The target was an inhibitor I9 domain-containing protein from Fungi incertae sedis, possibly just one domain of it: MSNKVIVSFKKGTPAAVIDAAAKKIEAAGGKIGHRYNATILGFAAEIPDNHISVLATEPELDFIEADGPVSVAAQQALAKFS

The starting binder was an antibody Fv, with a heavy chain (HC) and a light chain (LC): VH: QVQLVQSGAEVKKPGSSVKVSCKASGGSSSNFLLSWVRQAPGQGLEWMGWILTVNNKPNYAQKFQGRVIITADESSNTAYMELNSLKSEDTAVYYCAKHAPLIDPRGRLRFEYALGIWGQGTMVTVSS VL: DIVLTQTPLSLPVSLGDQASISCRSSQSSSDSDGNDDLHWYLQKPGQSPKLLIYKVSNRFSGVPDRFSGSGSGTDFTLKISRVEAEDLGVYFCSQTTSRPIYTFGAGTKLELK

Structure prediction before any mutation:
């Protein structure tokens, strides 16, 4: 299973850090969608359930949230980590 | 809630190695970010590195790169910190501490990185 | 690398005093809500450090409301409105960045005059 999420990074994060995080997600079997570089800095992604926690070691990460009005599996996966 | 219990005090000779354990109990998940922090007598806190326990992947502070090995054993809920080539200046209390990622009020996962739960500390004395 | 500078290094007080401890970061970093990843810990004599304040101003569970945190950018403050004997010890600030991943200030010792 995979979860549609928005992955956001802190203001001023170098593009190389964001690109490396996107590559980690692709290597884990995820898919990268739209890139954001205005109000939100980051990208949309589909991340397998068991790989959201890999982003915990990205200190430039701001937040991860569900992409869309309802994503029960993504919200449950996010809550499980905390 | 999660409790972190560390192995007992050790006395070591220069040039040897020490391996400190940190056992997590009382929580519902073994999937967390754990840091090792040391404190020499009368000194401040020094971050050594962290490990994400689910994938056994550590990151080290530059000062300790090449001398420290941080691992996790998921079957026993225990993390380990090994420091090699000990010197007298490595005499310190060594702590493990758990980071507390949070779901904010909007339901977003944030990695706050505050160290919310600390082990009791392990005194390591390096003397000849 | 980012350096956290705490002042003063020693703060002598009388019980009941208001106390103020400063932490200055060499580089600003903020999340999307404008908060920085700056945290405060108290280490009482003979004890492990304990979290007091996370993300500048949020009191951790069980922390009395006489403790407050504030600041933004590079300058952060921990304030104790009325010092009690249990508040004595060493206060550390910490910050998480891309380099170094995690760092602590040198500490401020709150002690009786």
């Amino acid at each position: 299973m995979s979860n549609k999420v928005i992955v956001s990074f802190k203001k001023g994060t170098p593009a190389a850090v964001i690109d490396a995080a996107a590559k980690k997600i692709e290597a884990a079997g995820g898919k990268i969608g739209h890139r954001y570089n205005a109000t939100i800095l980051g990208f949309a992604a589909e991340i397998p359930d068991n790989h959201i926690s890999v982003l915990a070691t990205e200190p430039e990460l701001d937040f991860i949230e569900a992409d869309g009005p309802v994503s029960v599996a993504a919200q449950q996966a996010l809550a499980k980590f905390s | 809630q999660v409790q972190l219990v560390q192995s007992g005090a050790e006395v070591k000779k220069p040039g040897s190695s020490v391996k400190v354990s940190c056992k997590a109990s009382g929580g519902s998940s073994s999937n967390f970010l754990l840091s090792w922090v040391r404190q020499a007598p009368g000194q401040g806190l020094e971050w050594m590195g962290w490990i994400l326990t689910v994938n056994n992947k550590p990151n080290y502070a530059q000062k300790f790169q090449g001398r420290v090995i941080i691992t996790a054993d998921e079957s026993s809920n225990t993390a380990y910190m090994e420091l090699n080539s000990l010197k007298s200046e490595d005499t310190a209390v060594y702590y493990c501490a758990k980071h507390a990622p949070l779901i904010d009020p909007r339901g977003r996962l944030r990695f706050e990185y505050a160290l919310g739960i600390w082990g009791q500390g392990t005194m390591v004395t390096v003397s000849s | 690398d980012i350096v956290l500078t705490q002042t003063p290094l020693s703060l002598p007080v009388s019980l009941g005093d208001q106390a103020s401890i400063s932490c200055r970061s060499s580089q600003s970093s903020s999340d999307s809500d404008g908060n920085d990843d700056l945290h405060w810990y108290l280490q009482k004599p003979g004890q492990s450090p304990k979290l007091l304040i996370y993300k500048v101003s949020n009191r951790f569970s069980g922390v009395p409301d006489r403790f407050s945190g504030s600041g933004s950018g590079t300058d952060f403050t921990l304030k104790i409105s009325r010092v009690e004997a249990e508040d004595l010890g060493v206060y550390f600030c910490s910050q998480t960045t891309s380099r170094p991943i995690y760092t602590f200030g040198a500490g401020t010792k709150l002690e009786l005059k």

Residues are numbered sequentially along each chain, not by an antibody scheme. All structures and outcomes here were computed, and none has been checked by experiment. At the outset, the Fv could not be placed on the target with any confidence.

## Variant 1

HC N59→W in CDR-H2, together with HC L109→G and R110→K in CDR-H3, made predicted binding weaker. Neither this variant nor the start had a reliable placement, so no contacts could explain the drop. The start remained the current lead.

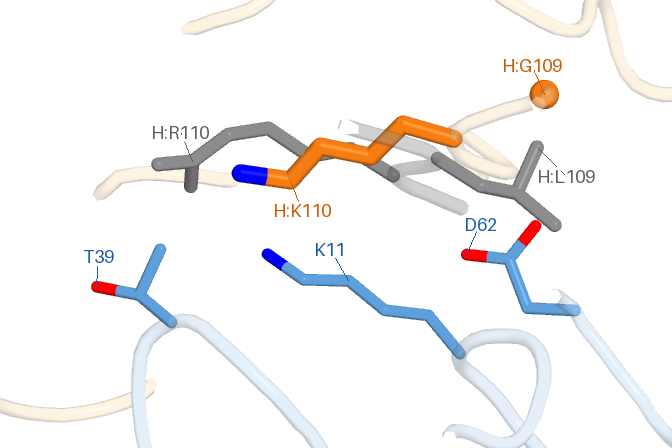
HC L109→G and R110→K near target K11, T39 and D62, with the old binder laid onto the new pose (old side chains gray, new ones orange, target residues blue). Only one of the repeated predictions is pictured each time, with dashes for its possible hydrogen bonds; the text follows the consensus of the predictions, so the two can differ.

## Variant 2

With LC D33→N in CDR-L1, the binder's predicted hold on the target tightened. The Fv now settled into a defined position, with LC N33 against target K10. Target D62 lay nearby, so trading a carboxylate for a neutral amide may have relieved repulsion between like charges. This variant became the current lead.

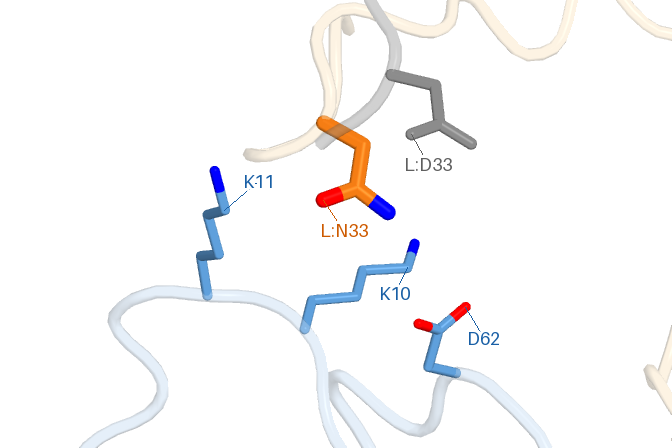
LC D33→N with target K10, K11 and D62, the old binder laid onto the new pose.

## Variant 3

With HC L109→S, the binder was predicted to grip the target far worse. In the lead, this CDR-H3 leucine made a backbone-to-backbone hydrogen bond with target strand residue I64, while its side chain nestled against target I64, L78 and F81. Serine is small and polar, and probably left that hydrophobic patch uncovered. The placement became uncertain, and the swap was dropped.

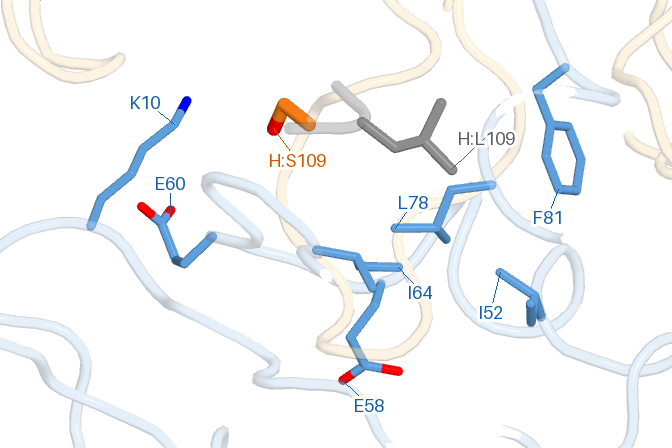
HC L109→S laid onto the earlier pose, with target residues including I64, L78 and F81.

## Variant 4

The binder was altered by HC R108→N, HC R110→V and LC N33→Y, and its predicted grip loosened sharply. Both CDR-H3 arginines had rested on target F63, with HC R108 also reaching target E65 and HC R110 forming a salt bridge with target D62. The swaps removed both positive charges and put a bulky ring where LC N33 had met target K10. No dependable pose remained, and the blame could not be divided. The lead stood.

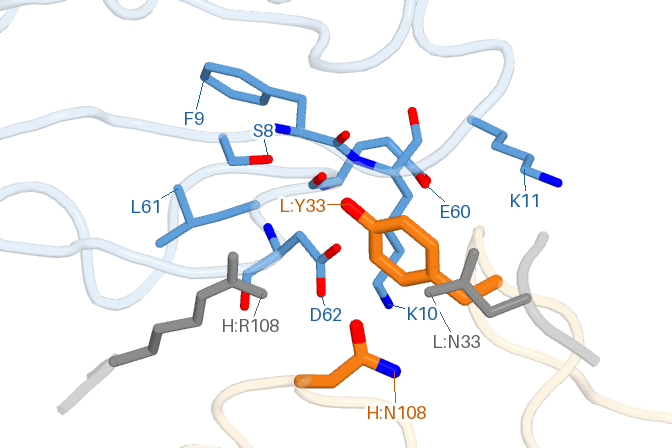
LC N33→Y and HC R108→N laid onto the earlier pose, with target residues including K10, K11 and D62.

## Variant 5

Against LC S32→Y, the current lead was predicted to be much the better binder, and it was kept. The CDR-L1 serine had hydrogen-bonded to the backbone of target K11, whereas the tyrosine variant could not be docked convincingly. Tyrosine also has a hydroxyl, but carries it on a large ring, probably too far out to make the same bond.

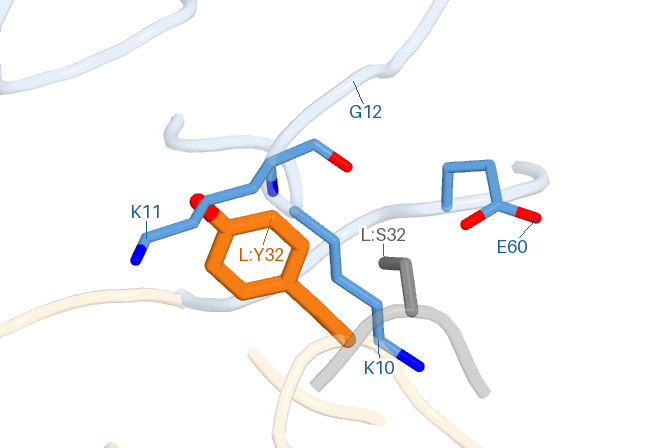
LC S32→Y laid onto the earlier pose, with target K10, K11, G12 and E60.

## Variant 6

Tried HC I103→V, HC R108→K and LC N33→D; modelled binding fell steeply. HC I103, in CDR-H3, had lain against target L78, A79 and S82, and HC R108 against target F63 and E65. Both replacements were conservative, but the LC swap restored the starting aspartate beside target K10. That reversal alone might explain why the pose became unreliable again, so little could be concluded about the HC swaps. None was kept.

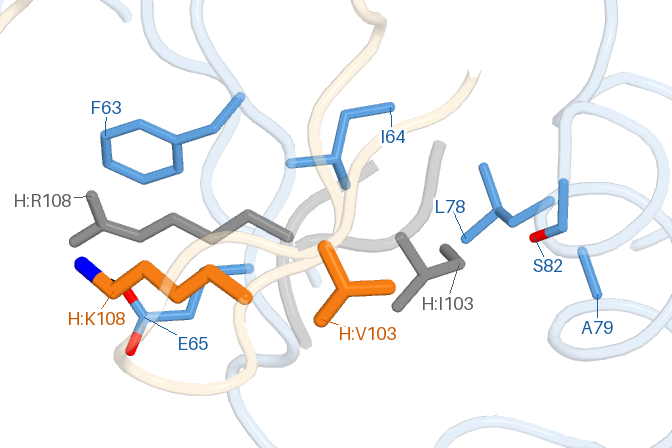
HC R108→K and I103→V, with target F63, E65, L78, A79 and S82.

## Variant 7

HC R110→L made predicted binding much weaker. Leucine could in principle still lean on target F63, but it cannot replace the salt bridge to target D62. The variant had no settled position, suggesting that hydrophobic bulk was not enough here. The arginine stayed.

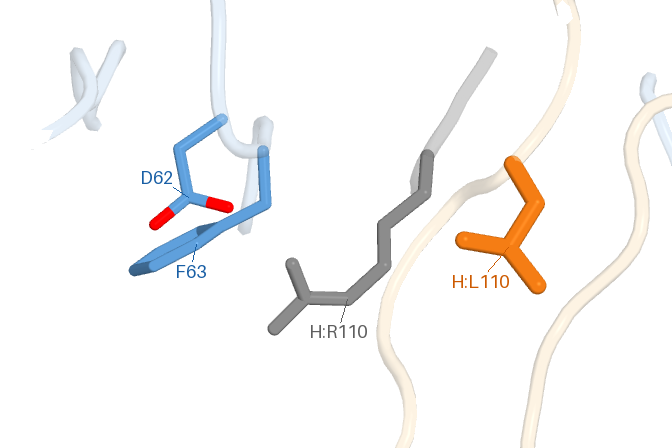
HC R110→L laid onto the earlier pose, beside target D62 and F63.

## Variant 8

With HC R108→H in place, the predicted hold loosened greatly. Arginine had stretched across target F63 and E65, a good match for a long side chain with a positive tip. Histidine is shorter and mostly neutral, so it probably served the aromatic ring and the acid less well. The pose was no longer trustworthy, and the lead was unchanged.

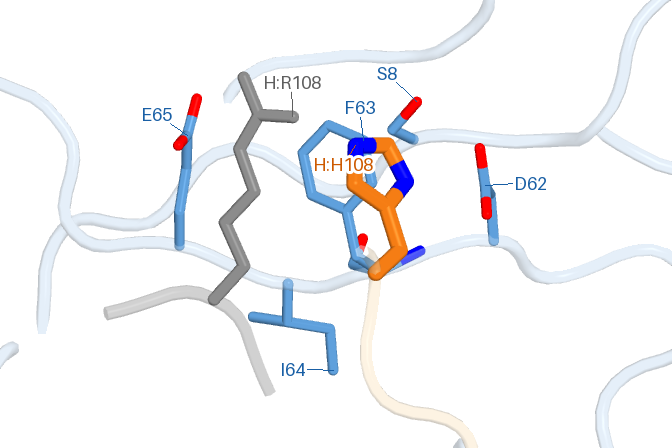
HC R108→H laid onto the earlier pose, with target residues including F63 and E65.

## Variant 9

With HC S29→T in CDR-H1 and HC G107→N and F111→I in CDR-H3, the binder gripped far worse in the prediction. HC S29 had only grazed target K80, and HC G107 had brushed target I64, E65 and L78. HC F111 was more deeply engaged, against target L55, A56, L61 and I64. Losing its ring was a plausible reason the pose fell into doubt, but so was adding a side chain at the glycine. All were discarded.

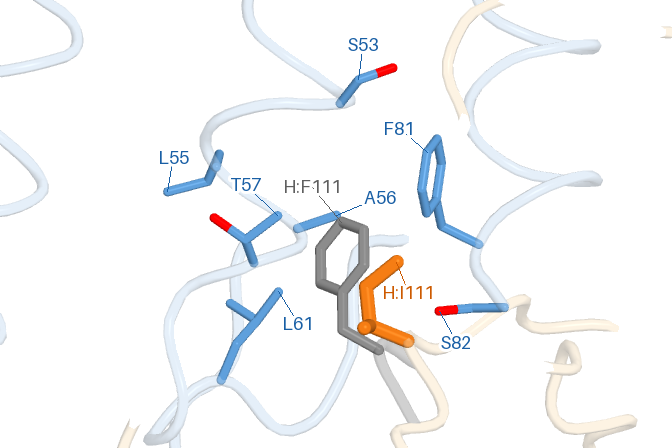
HC F111→I, with target residues including L55, A56 and L61.

## Variant 10

The binder was altered by HC F32→N in CDR-H1, and its predicted grip stayed about as it was. The phenylalanine had lain against target F81, while asparagine made no lasting contact. Elsewhere, HC P101 picked up target S82. Either that compensated or the aromatic contact contributed little. The lead kept its phenylalanine.

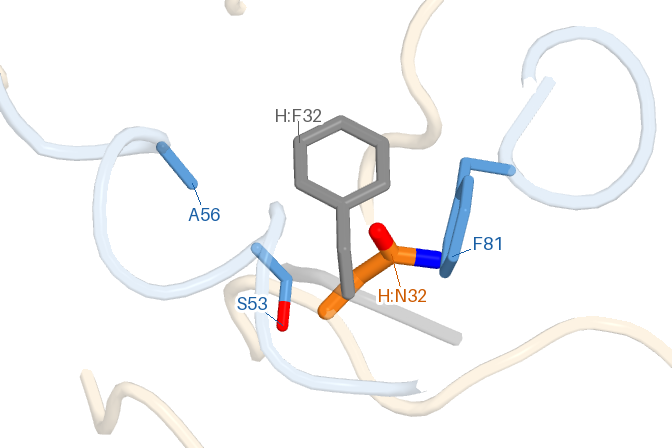
HC F32→N, with target S53, A56 and F81.

## Variant 11

Set against HC I103→N, HC Y113→M and LC S32→K, the current lead was by far the better predicted binder. Asparagine put a polar group where HC I103 had met target L78, A79 and S82. Methionine lacked the hydroxyl of CDR-H3 residue Y113, which had leaned on target A56 and hydrogen-bonded to its backbone. Lysine replaced the LC serine bonded to target K11, bringing positive charge toward the target's own lysines. Any of these could have unsettled the pose, and none was retained.

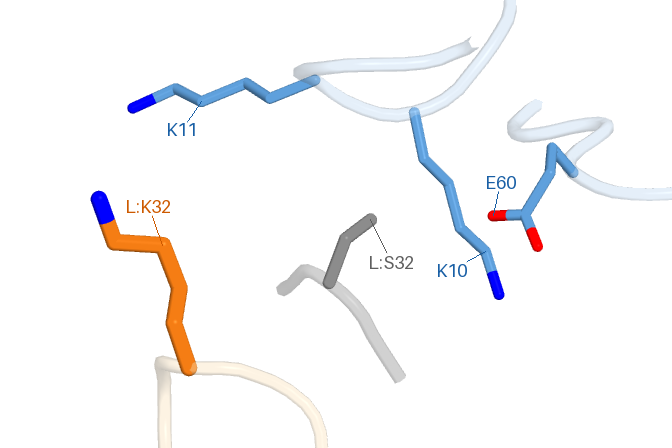
LC S32→K laid onto the earlier pose, with target K10, K11 and E60.

## Variant 12

Tried HC R110→G; binding dropped heavily, per model. Glycine left no side chain to pair with target D62 or cover target F63, and may also have made the loop floppier. As with leucine here, no credible placement emerged, which pointed to the salt bridge as important. The swap was rejected.

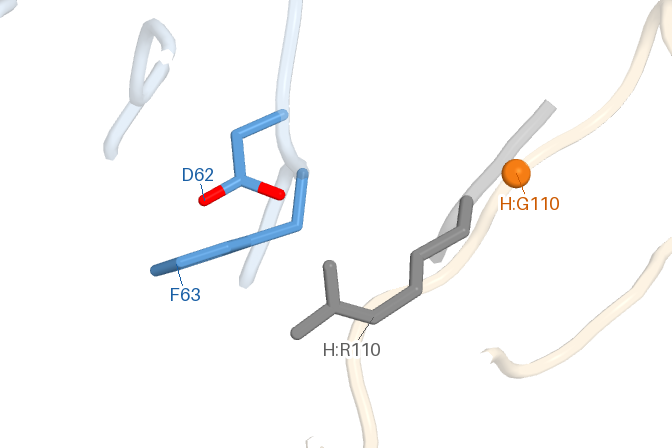
HC R110→G laid onto the earlier pose, beside target D62 and F63.

## Variant 13

HC Y113→I made predicted binding weaker. Isoleucine has neither tyrosine's flat ring to lay against target A56 nor its hydroxyl to bond with that residue's backbone. Either loss could explain why the variant's position was unresolved. The tyrosine stayed.

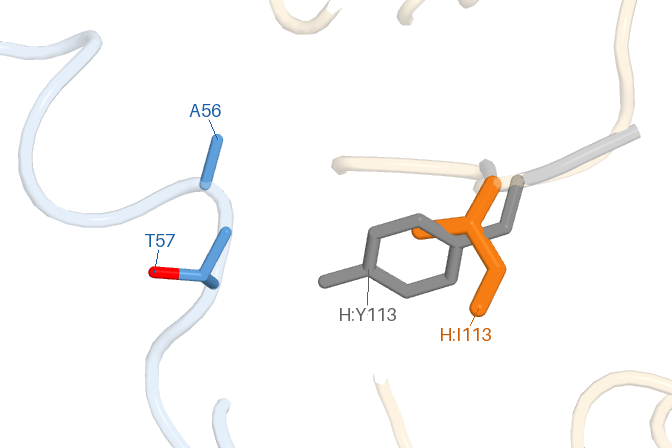
HC Y113→I, with target A56 and T57.

## Variant 14

With HC I103→L present, the predicted hold was about the same. Leucine kept the contacts with target L78 and A79 and gave up target S82. This site apparently accepted a differently branched hydrophobic side chain of equal size. The lead did not change.

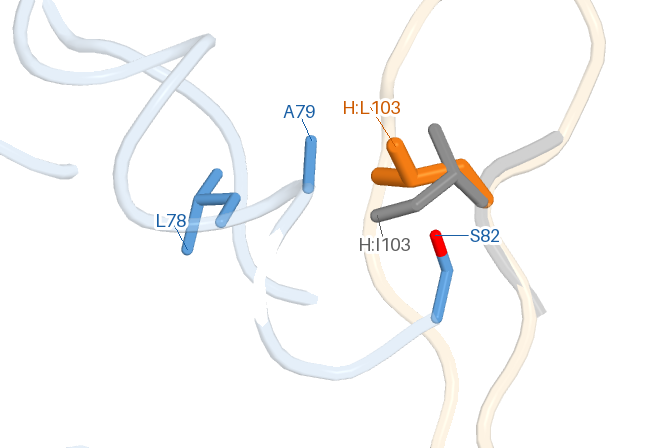
HC I103→L, with target L78, A79 and S82.

## Variant 15

With HC G107→L, HC R108→G and LC N33→R, the modelled grip was far worse. Leucine added bulk where glycine had skimmed target I64, E65 and L78, while the neighbouring swap stripped away the side chain lying on target F63 and E65. The new LC arginine brought positive charge next to target K10. The Fv could no longer be placed reliably, with no single cause identifiable, and the lead stood.

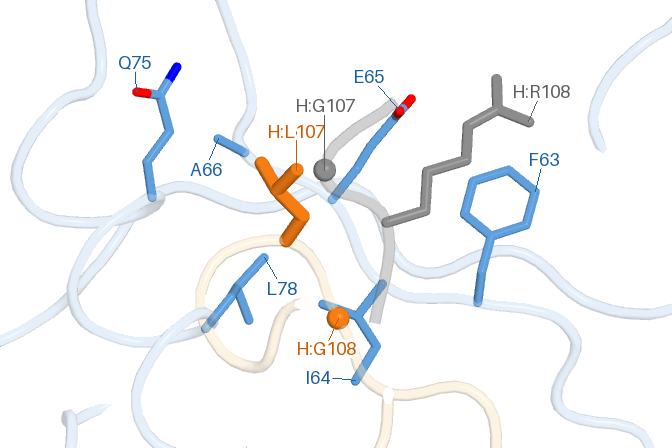
HC R108→G and G107→L laid onto the earlier pose, with target residues including F63, I64, E65 and L78.

## Variant 16

The binder was altered by HC S30→D in CDR-H1 and HC P101→L and L109→K in CDR-H3, and its predicted grip loosened. Position 30 lost its light touch on target K80, and position 101 its contact with target F81. HC K109 kept the backbone hydrogen bond to target I64, but not leucine's packing against target I64, L78 and F81. HC I103 also came away from target L78 and A79. The backbone pairing thus survived while hydrophobic contact thinned, a likely reason for the decline. The swaps were not kept.

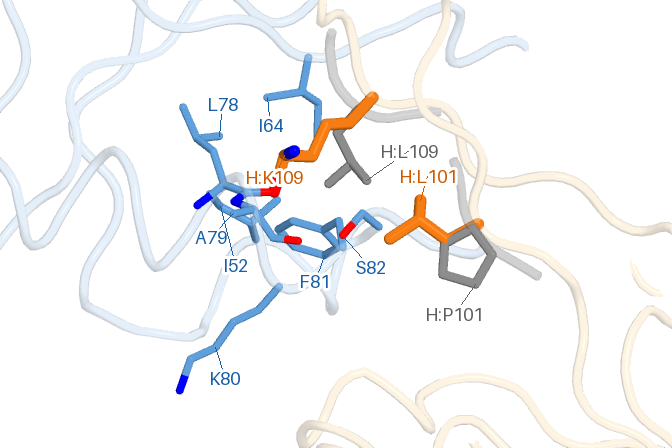
HC L109→K and P101→L, with target residues including I64, L78, A79 and F81.

## Variant 17

With HC P101→A, the current lead was far outperformed in predicted binding. Alanine touched target F81 just as proline had, and the differences lay elsewhere. HC N31 gained a hydrogen bond to the backbone of target N50, HC F111 reached target S53, and HC Y113 moved its hydrogen bond from the backbone of target A56 to that of T57. Removing proline's ring without adding bulk may have let the loops seat better. This variant became the current lead.

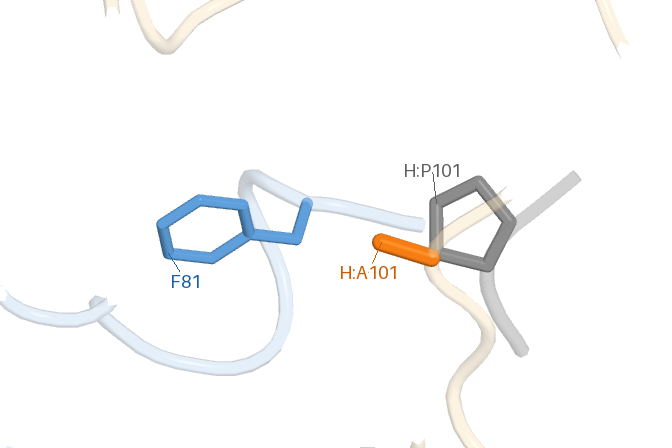
HC P101→A beside target F81.

## Variant 18

Tried HC S30→N, L102→T and I103→L; modelled binding rose. Neither HC S30 nor HC L102 had held a stable contact in the lead. Now HC N30 made a backbone-to-backbone hydrogen bond with target K80 and rested on F81, while HC T102, in CDR-H3, just brushed target S82. HC L103 touched only target A79, letting go of L78 and S82, and LC N33 gained a hydrogen bond to target D62. Since I103→L alone had been neutral in an earlier lead, the other swaps were likelier sources of the gain, though neither was tested alone. All were carried forward.

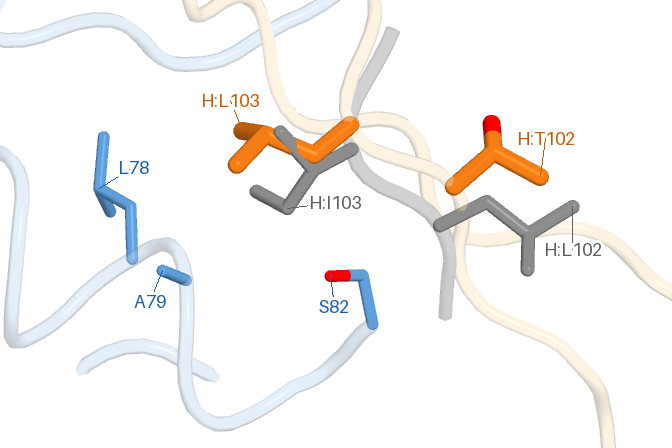
HC I103→L and L102→T, with target L78, A79 and S82.

## The final design

Variant 18 was the best overall, with a confidently modelled interface and far stronger predicted binding than the start. It carried LC D33→N and HC S30→N, P101→A, L102→T and I103→L: VH: QVQLVQSGAEVKKPGSSVKVSCKASGGSSNNFLLSWVRQAPGQGLEWMGWILTVNNKPNYAQKFQGRVIITADESSNTAYMELNSLKSEDTAVYYCAKHAATLDPRGRLRFEYALGIWGQGTMVTVSS VL: DIVLTQTPLSLPVSLGDQASISCRSSQSSSDSNGNDDLHWYLQKPGQSPKLLIYKVSNRFSGVPDRFSGSGSGTDFTLKISRVEAEDLGVYFCSQTTSRPIYTFGAGTKLELK

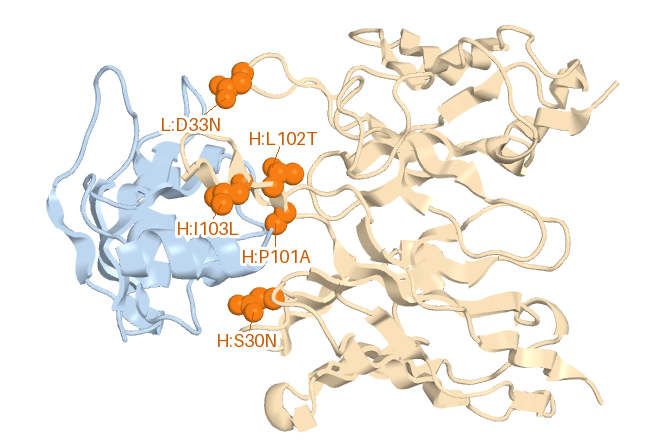
The whole final complex, target pale blue and binder pale orange, with side chains that differ from the start as orange spheres.

## What the target wants

The predictions favored a CDR-H3 that pairs with the target strand spanning D62 to E65. HC L109 bonded to the backbone of target I64 and covered target L78 and F81. Arginines flanked it, with HC R108 forming a salt bridge to target E65, HC R110 one to D62, and both lying on F63. Every single swap tried at these positions was heavily penalized.

Around the target's helices, the predictions favored mostly nonpolar side chains: HC F111 against target S53, A56, L61 and F81, isoleucine or leucine at HC 103 near target A79, and alanine over proline at HC 101. HC Y113 and N30 added hydrogen bonds to the backbone of target A56 and K80, respectively. HC L33, W50 and L52 met target T57, and HC V54 met target H51 and V54, though none of these was varied. HC F32 appeared replaceable in an earlier lead.

At the target's K10–K11 loop, the predictions favored compact polar residues. LC D31 formed a salt bridge with target K10, LC S32 and N33 bonded to the backbone of target K11, and LC N33 also reached target D62.

The changes to avoid, by these predictions, were an acid at LC 33, a bulky ring at LC 32, loss of either arginine, a small polar residue at HC 109 and isoleucine in place of HC Y113.